Side-chain swaps in a nanobody against an S24 family peptidase

The target is an S24 family peptidase from Streptococcus salivarius.

Target sequence: MPVHDIAFKVVGDSLEPSFFDDEVMFVMKDSVLRTGDICIVRLKCQYHVMKVSQNKDNGDILLNSLNSSKVPNTLSEKDDFTIFGKVVFM

Starting nanobody, numbered sequentially along the chain: EVQLQASGGGFVQPGGSLRLSCAASGYTLSTSVVGWFRQAPGKEREFVSAIGGGGGGRTYYADSVKGRFTISRDNSKNTVYLQMNSLRAEDTATYYCAPGAKDASGSVLLVAVYWGQGTQVTVSS

The two are predicted to dock like this:
Amino acid sequence: MPVHDIAFKVVGDSLEPSFFDDEVMFVMKDSVLRTGDICIVRLKCQYHVMKVSQNKDNGDILLNSLNSSKVPNTLSEKDDFTIFGKVVFM
Amino acid sequence: EVQLQASGGGFVQPGGSLRLSCAASGYTLSTSVVGWFRQAPGKEREFVSAIGGGGGGRTYYADSVKGRFTISRDNSKNTVYLQMNSLRAEDTATYYCAPGAKDASGSVLLVAVYWGQGTQVTVSS
């Protein structure tokens, strides 16, 4: 079990193979984000799981939905969100 | 600060019913993920049920409670309920409600395993 601030149980299977139903995700608050990290963000009083990426043209940090088979929801620095924490792996 | 408080526990005979409530401050239950866990003495905390945020939020149940428990929300009261029917001795536990997150599709929920104080449910003849 890695060092973490909070644990989440995954409920549902549509994030496979990244996360399986009934798996526990460990989250560390106040972490530096890097491309490829999975994070939890607060937007308009809701919490969302998203993946960190980078705009290839200007280097800006983007947050995208985890389900790459769907039209992605994307957040950028202009959106009003805060980072709750990032997923840490063993 | 997000605070969720479970209440409504009590003593009930096998076959009986009980409704638990989850009240929140700093967390809008009408648009947010809420889940229930339970823990009996000497056992690991186990998932019971969850409800997704937003209109038409999906509900999820552990196999051990499917068909007997129903999770719902009342947006006018900012409250989530767990209706427990056909209660059994093995349902005896402390029940906790917890906040969560969702993916963009809303079909997968992430529910905090440990959150707040719980309410005791005791099923005994």

All structures and outcomes here are computed predictions, not experimental measurements.

1. The Val108Ile and Leu110Ile swaps are predicted to hurt binding severely relative to the starting design, the first baseline. In the binder's CDR3 loop, Val108 rests on target Val11, and Leu110 fills a hydrophobic patch of target Phe8, Val10, Met25 and Val49. The variant has no reliable pose, suggesting that shape matters even among similarly nonpolar residues.

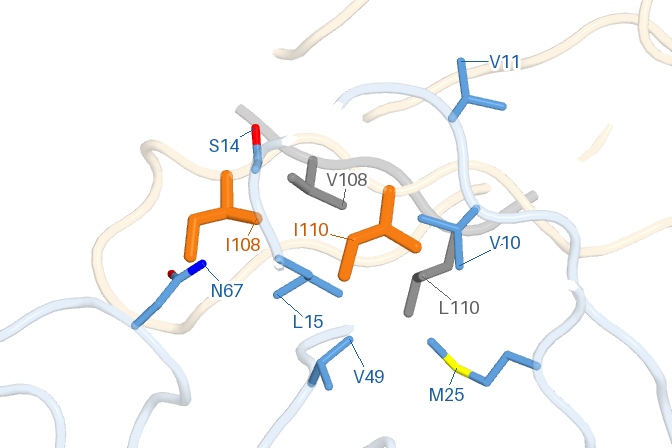
Leu110Ile and Val108Ile near target Val10, Val11 and Met25, with old side chains gray, new ones orange and target residues blue. Throughout, dashed lines are the polar contacts of just the one model drawn; only those that persist from model to model count as bonds in the text.

2. Next to the baseline, the Ala101Ile and Val113Asp variant is predicted to bind far better. Ile101 keeps target Tyr47 and reaches Phe8, while Asp113 still touches target Ala7 but loses the backbone bond to it. The pose shifts: binder Leu109 takes over the hydrophobic patch, and binder residues 108, 110 and 112 pair with the target backbone at Val11, Lys9 and Ala7. Either swap could be responsible, and both enter the baseline.

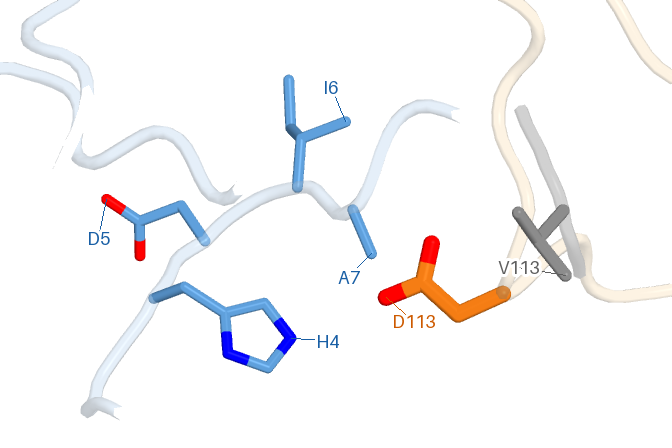
Val113Asp near target His4 and Ala7, with the old binder laid onto the new pose.

3. Within the binder, Lys102Glu and Ala112Val leave predicted affinity about the same. Residue 102 only grazes target Tyr47 with either charge. Val112 adds packing against target Ala7, Phe8 and Lys9, perhaps offset by binder Ser105 loosening its hold on target Ser14. The baseline stands.

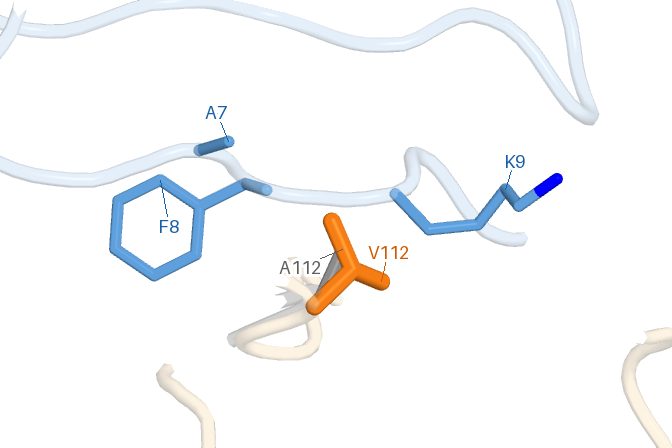
Ala112Val beside target Ala7, Phe8 and Lys9.

4. Relative to the baseline, Ile101Val and Asp113Trp lower predicted affinity. The shorter Val101 no longer reaches target Phe8, and binder Val111 leaves target Ile6. Trp113 gains a hydrogen bond to target His4, which apparently does not repay the lost nonpolar contact.

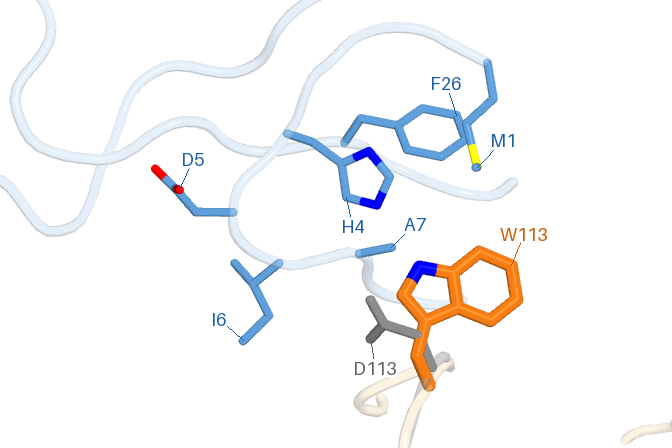
Asp113Trp near target His4, Ile6 and Ala7.

5. Asp103Trp with Val108Leu is predicted to be strongly unfavorable. In the baseline, Asp103 touches target Leu15 and hydrogen-bonds to the backbone of target Val49, while Val108 pairs with target Val11. Bulky tryptophan cannot copy aspartate's bonding, a plausible cause, but the variant yields no dependable pose to inspect.

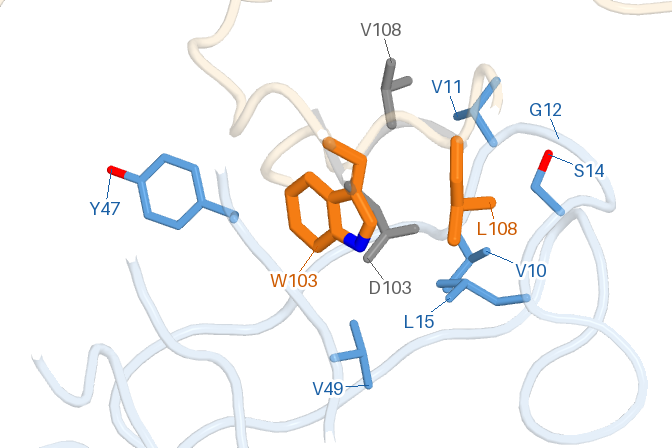
Asp103Trp and Val108Leu laid onto the earlier pose, near target Val11, Leu15 and Val49.

6. Carrying Asp103Asn and Leu110Pro, the binder is expected to attach less firmly. Proline lacks a backbone amide hydrogen, which probably disrupts the pairing that Leu110 makes with target Lys9. The binder adopts a different pose, with Pro110 at target Val32 and Leu33, and Asn103 bonded to target Asp30 instead of Val49.

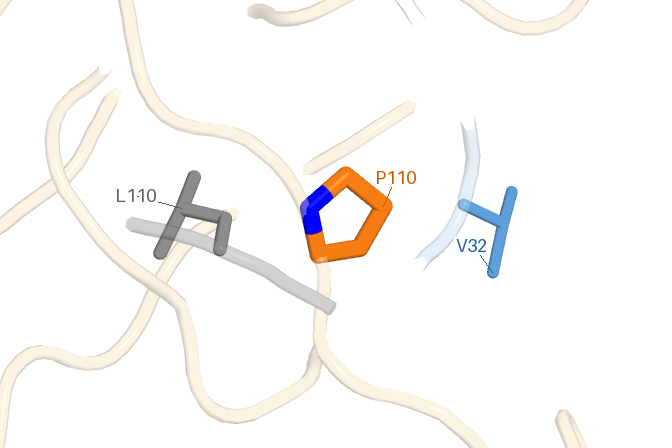
Leu110Pro near target Val32, with the old binder laid onto the new pose.

7. The Ser105Gly, Ser107Asn, Leu110Val and Ala112Ser swaps greatly hurt modelled binding. Gly105 loses the hydrogen bonds to target Ser14, and Asn107 bonds to that serine but leaves target Gly12 and Leu15. Val110 and Ser112 keep their backbone pairing, though Val110 no longer covers target Val11. The new polar contacts seem a poor trade for the lost packing.

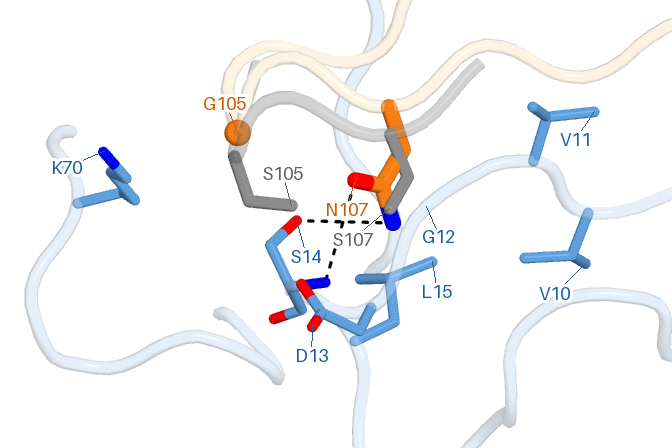
Ser107Asn and Ser105Gly near target Gly12, Ser14 and Leu15.

8. Compared with the baseline, the Ile101Tyr, Ala104Gly, Ser107Asn and Leu109Glu variant is predicted to bind far worse. No trustworthy pose emerges. Leu109 normally lies against target Phe8, Val10 and Met25, where burying a charge should be costly, although the other swaps may contribute.

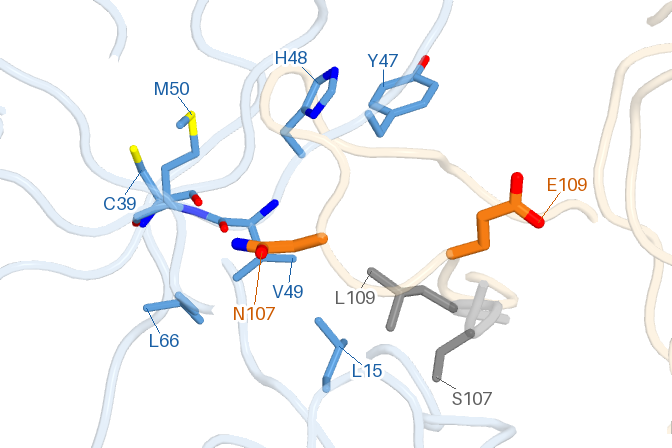
Ser107Asn and Leu109Glu laid onto the earlier pose, with target Leu15, Tyr47 and Val49.

9. Together, Ile101Asp, Ser105Ala, Ser107Leu and Leu110Pro sharply decrease the binder's computed affinity. The variant cannot be placed with confidence, so only the old contacts offer clues. The swaps put a charge where Ile101 meets target Phe8 and Tyr47, remove the hydroxyls facing target Ser14, and introduce proline into the paired strand.

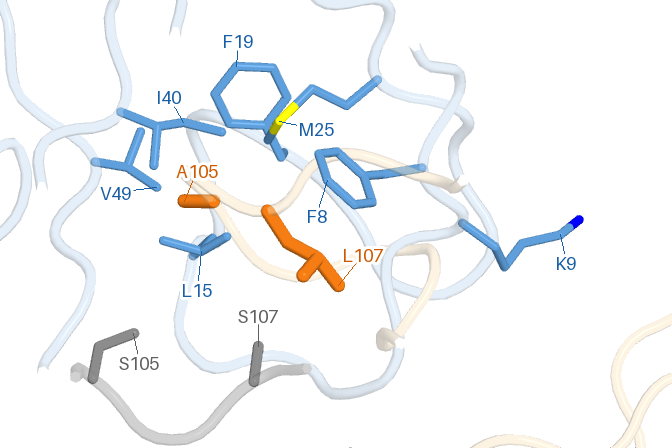
Ser107Leu and Ser105Ala laid onto the earlier pose, with target Phe8, Leu15 and Val49.

10. Against the baseline, Ile101Ser, Ser105Thr, Leu109Phe and Ala112Ser lower predicted affinity steeply. Small, polar serine is unlikely to replace Ile101 against target Phe8 and Tyr47, and a rigid ring may fit the Leu109 site poorly. With the pose uncertain, both ideas remain inferences.

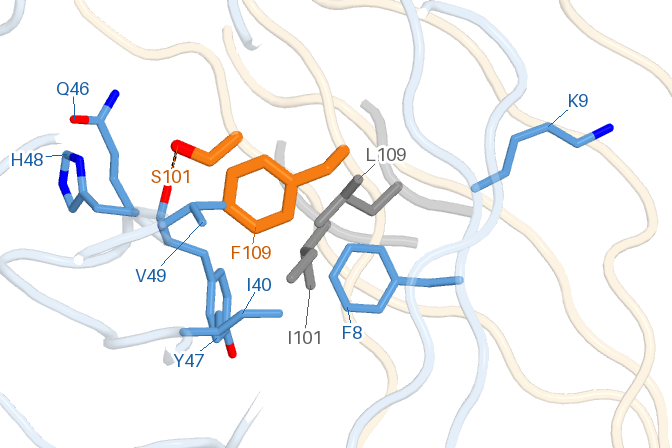
Leu109Phe and Ile101Ser with target Phe8, Ile40 and Tyr47.

11. The combination of Lys102Ser, Asp103Ala, Ala104Gln and Ser107Tyr is modelled as highly unfavorable. The pose shifts, and binder residues 103, 104 and 107 lose their hydrogen bonds to the target backbone at Val49, Tyr47 and Ser14, respectively. Tyr107 lies against target Leu15 and Val49, but this stretch of CDR3 seems to need compact residues and their polar anchors.

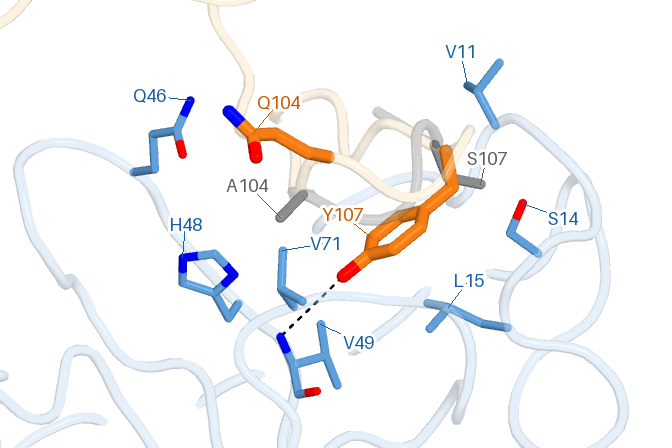
Ser107Tyr and Ala104Gln near target Leu15, His48 and Val49.

12. With Ser105Gln and Val108Trp, the binder is expected to hold the target less firmly. Trp108 merely repeats valine's contacts with target Val11. Gln105 reaches target Lys70 but gives up part of serine's grip on target Ser14, and binder Ser107 leaves target Gly12. The added bulk may loosen the fit around this target loop.

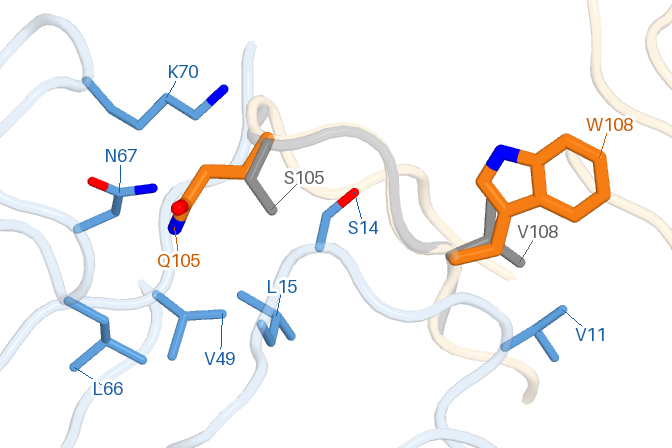
Ser105Gln and Val108Trp near target Val11, Ser14 and Lys70.

13. The Ala104Tyr, Ser105Thr, Ser107Arg and Leu110Phe swaps are predicted to hurt binding badly. In the baseline, small Ala104 sits against target His48, and Ser107 against target Gly12 and Leu15. Every swap enlarges a contact residue, so crowding is plausible, though no reliable pose confirms it.

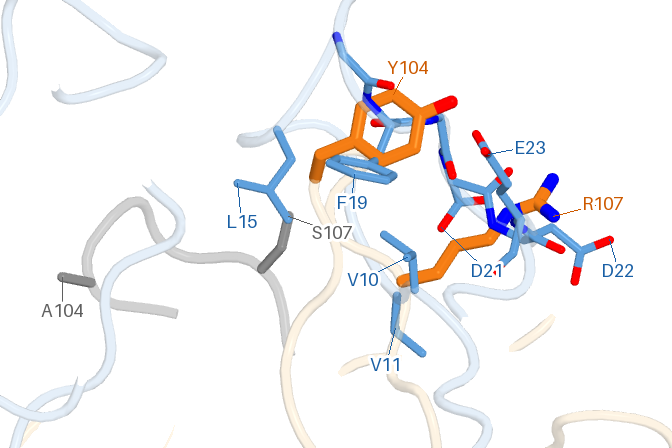
Ala104Tyr and Ser107Arg laid onto the earlier pose, with target Val11, Leu15 and Phe19.

14. Next to the baseline, the Ser105Gly, Val108Ile, Leu109Ile and Val111Ile variant is predicted to bind far worse. Baseline residues 108, 109 and 111 cover the target strand between Ile6 and Val11, whereas the variant finds no convincing placement. Isoleucine's shape may suit these sites poorly, or the loss of Ser105's hydroxyl beside target Ser14 may matter.

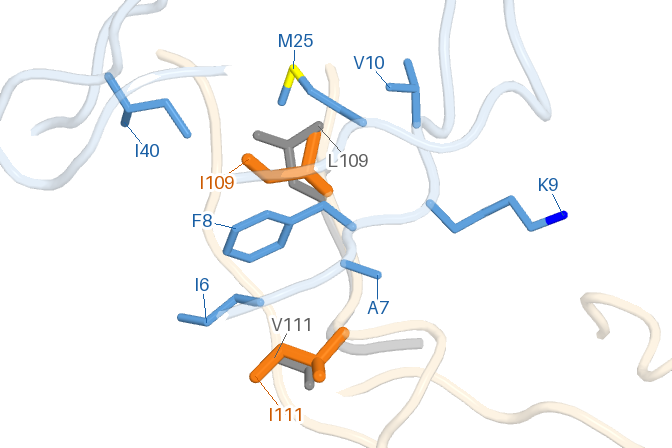
Leu109Ile and Val111Ile with target Ile6, Phe8, Val10 and Met25.

15. Within the binder, Ser32Tyr, Lys102Glu, Val108Leu and Ala112Val increase predicted affinity. Val112 adds packing against target Ala7, Phe8 and Lys9, and binder Ile101 now reaches target Phe84. The swaps at 102 and 112 are neutral together in variant 3, so the gain appears to need Tyr32, Leu108 or both. Their contacts do not explain why: Tyr32, in CDR1, has no lasting target contact, and Leu108 keeps only its backbone bond to target Val11. All four swaps enter the baseline.

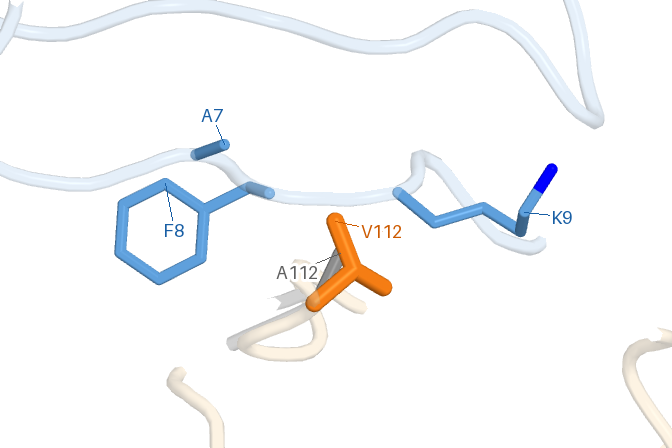
Ala112Val beside target Ala7, Phe8 and Lys9.

16. Relative to the new baseline, Ser107Thr, Leu109Trp, Val111Ile and Asp113Asn lower computed affinity. Trp109 extends beyond leucine's patch to target Leu15, Ile40 and Val49, but binder Asp103 loses its bond to that valine's backbone. Asn113 also lacks aspartate's hydrogen bond to target His4. Broader hydrophobic contact may come at the expense of these polar anchors.

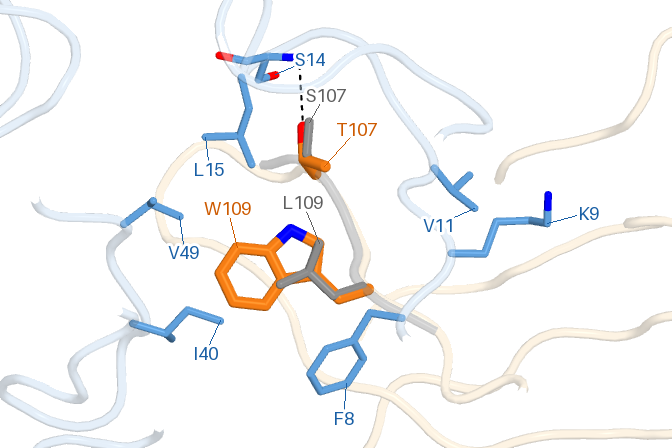
Leu109Trp and Ser107Thr near target Phe8, Ser14, Ile40 and Val49.

17. Ser105Asp, Ser107Ile, Leu108Ile and Val112Ala together are predicted to be very unfavorable. Asp105 forms a salt bridge with target Lys70, but neither it nor Ile107 keeps a hydrogen bond to target Ser14. Ala112 no longer reaches target Lys9, and binder Ile101 leaves target Phe84. The charge pair apparently cannot cover these losses.

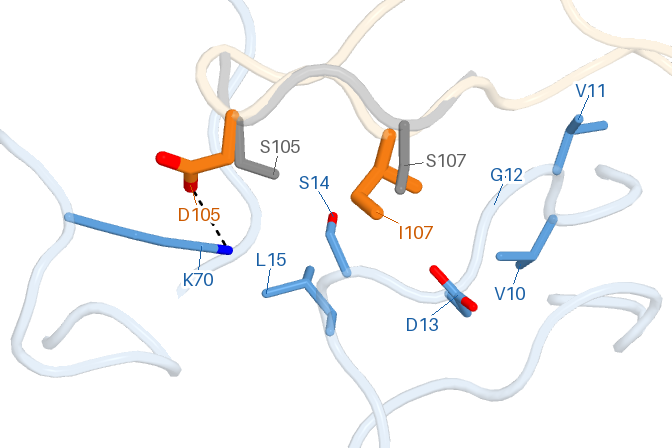
Ser107Ile and Ser105Asp near target Ser14, Leu15 and Lys70.

18. Carrying Gly56Ser and Ser107Ala, the binder is expected to attach about as firmly as the baseline. Residue 56, in CDR2, makes no consistent target contact. Ala107 still touches target Leu15 and bonds to target Ser14 through its own backbone, while binder Ser105 gains contact with that serine. The hydroxyl at 107 thus seems dispensable if the residue stays small. Neither swap is kept.

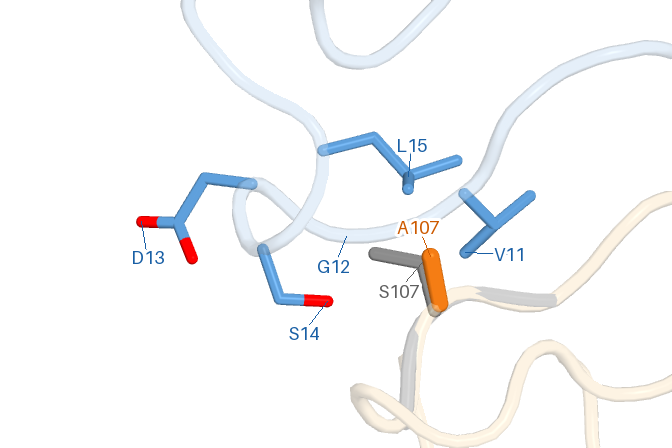
Ser107Ala near target Gly12, Ser14 and Leu15.

19. The Thr31Asp and Gly53Ser swaps are roughly neutral for predicted binding. These CDR1 and CDR2 positions have no persistent target contact before or after, which probably explains their tolerance. The baseline is unchanged.

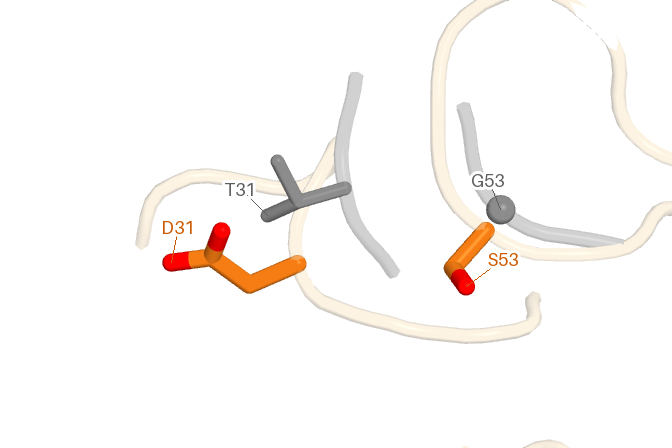
Thr31Asp and Gly53Ser, with no target residue close enough to draw.

The best design overall is variant 15, predicted to bind far better than the start and modelled with a confident interface. It carries Ser32Tyr, Ala101Ile, Lys102Glu, Val108Leu, Ala112Val and Val113Asp.

Final sequence: EVQLQASGGGFVQPGGSLRLSCAASGYTLSTYVVGWFRQAPGKEREFVSAIGGGGGGRTYYADSVKGRFTISRDNSKNTVYLQMNSLRAEDTATYYCAPGIEDASGSLLLVVDYWGQGTQVTVSS

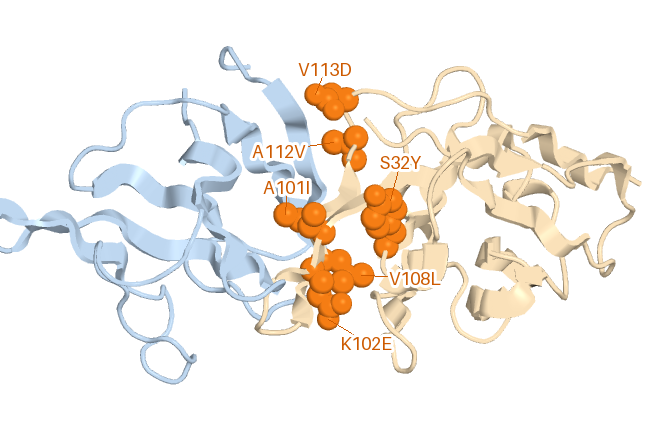
The final complex, with the target pale blue, the binder pale orange and side chains that differ from the start as orange spheres.

The predictions favor a CDR3 that lies along the target's strand, with binder Leu108, Leu110 and Val112 pairing with the backbone of target Val11, Lys9 and Ala7. Binder framework residues Phe37, Phe47 and Tyr60 add support. Medium aliphatic side chains suit the hydrophobic surface: binder Leu109 on target Phe8, Val10 and Met25, binder Val111 on target Phe8, and binder Ile101 among target Phe8, Tyr47 and Phe84.

Around this core, the predictions favor aspartate at 103 for the backbone of target Val49 and at 113 for target His4. They also favor small residues at 104, beside target Tyr47, and at 105 and 107, around target Ser14. They disfavor proline in the paired strand, charge at 101 or 109, a smaller residue at 101, and bulk at 104, 105 or 107. Because every variant combines swaps, these preferences for single positions remain inferences.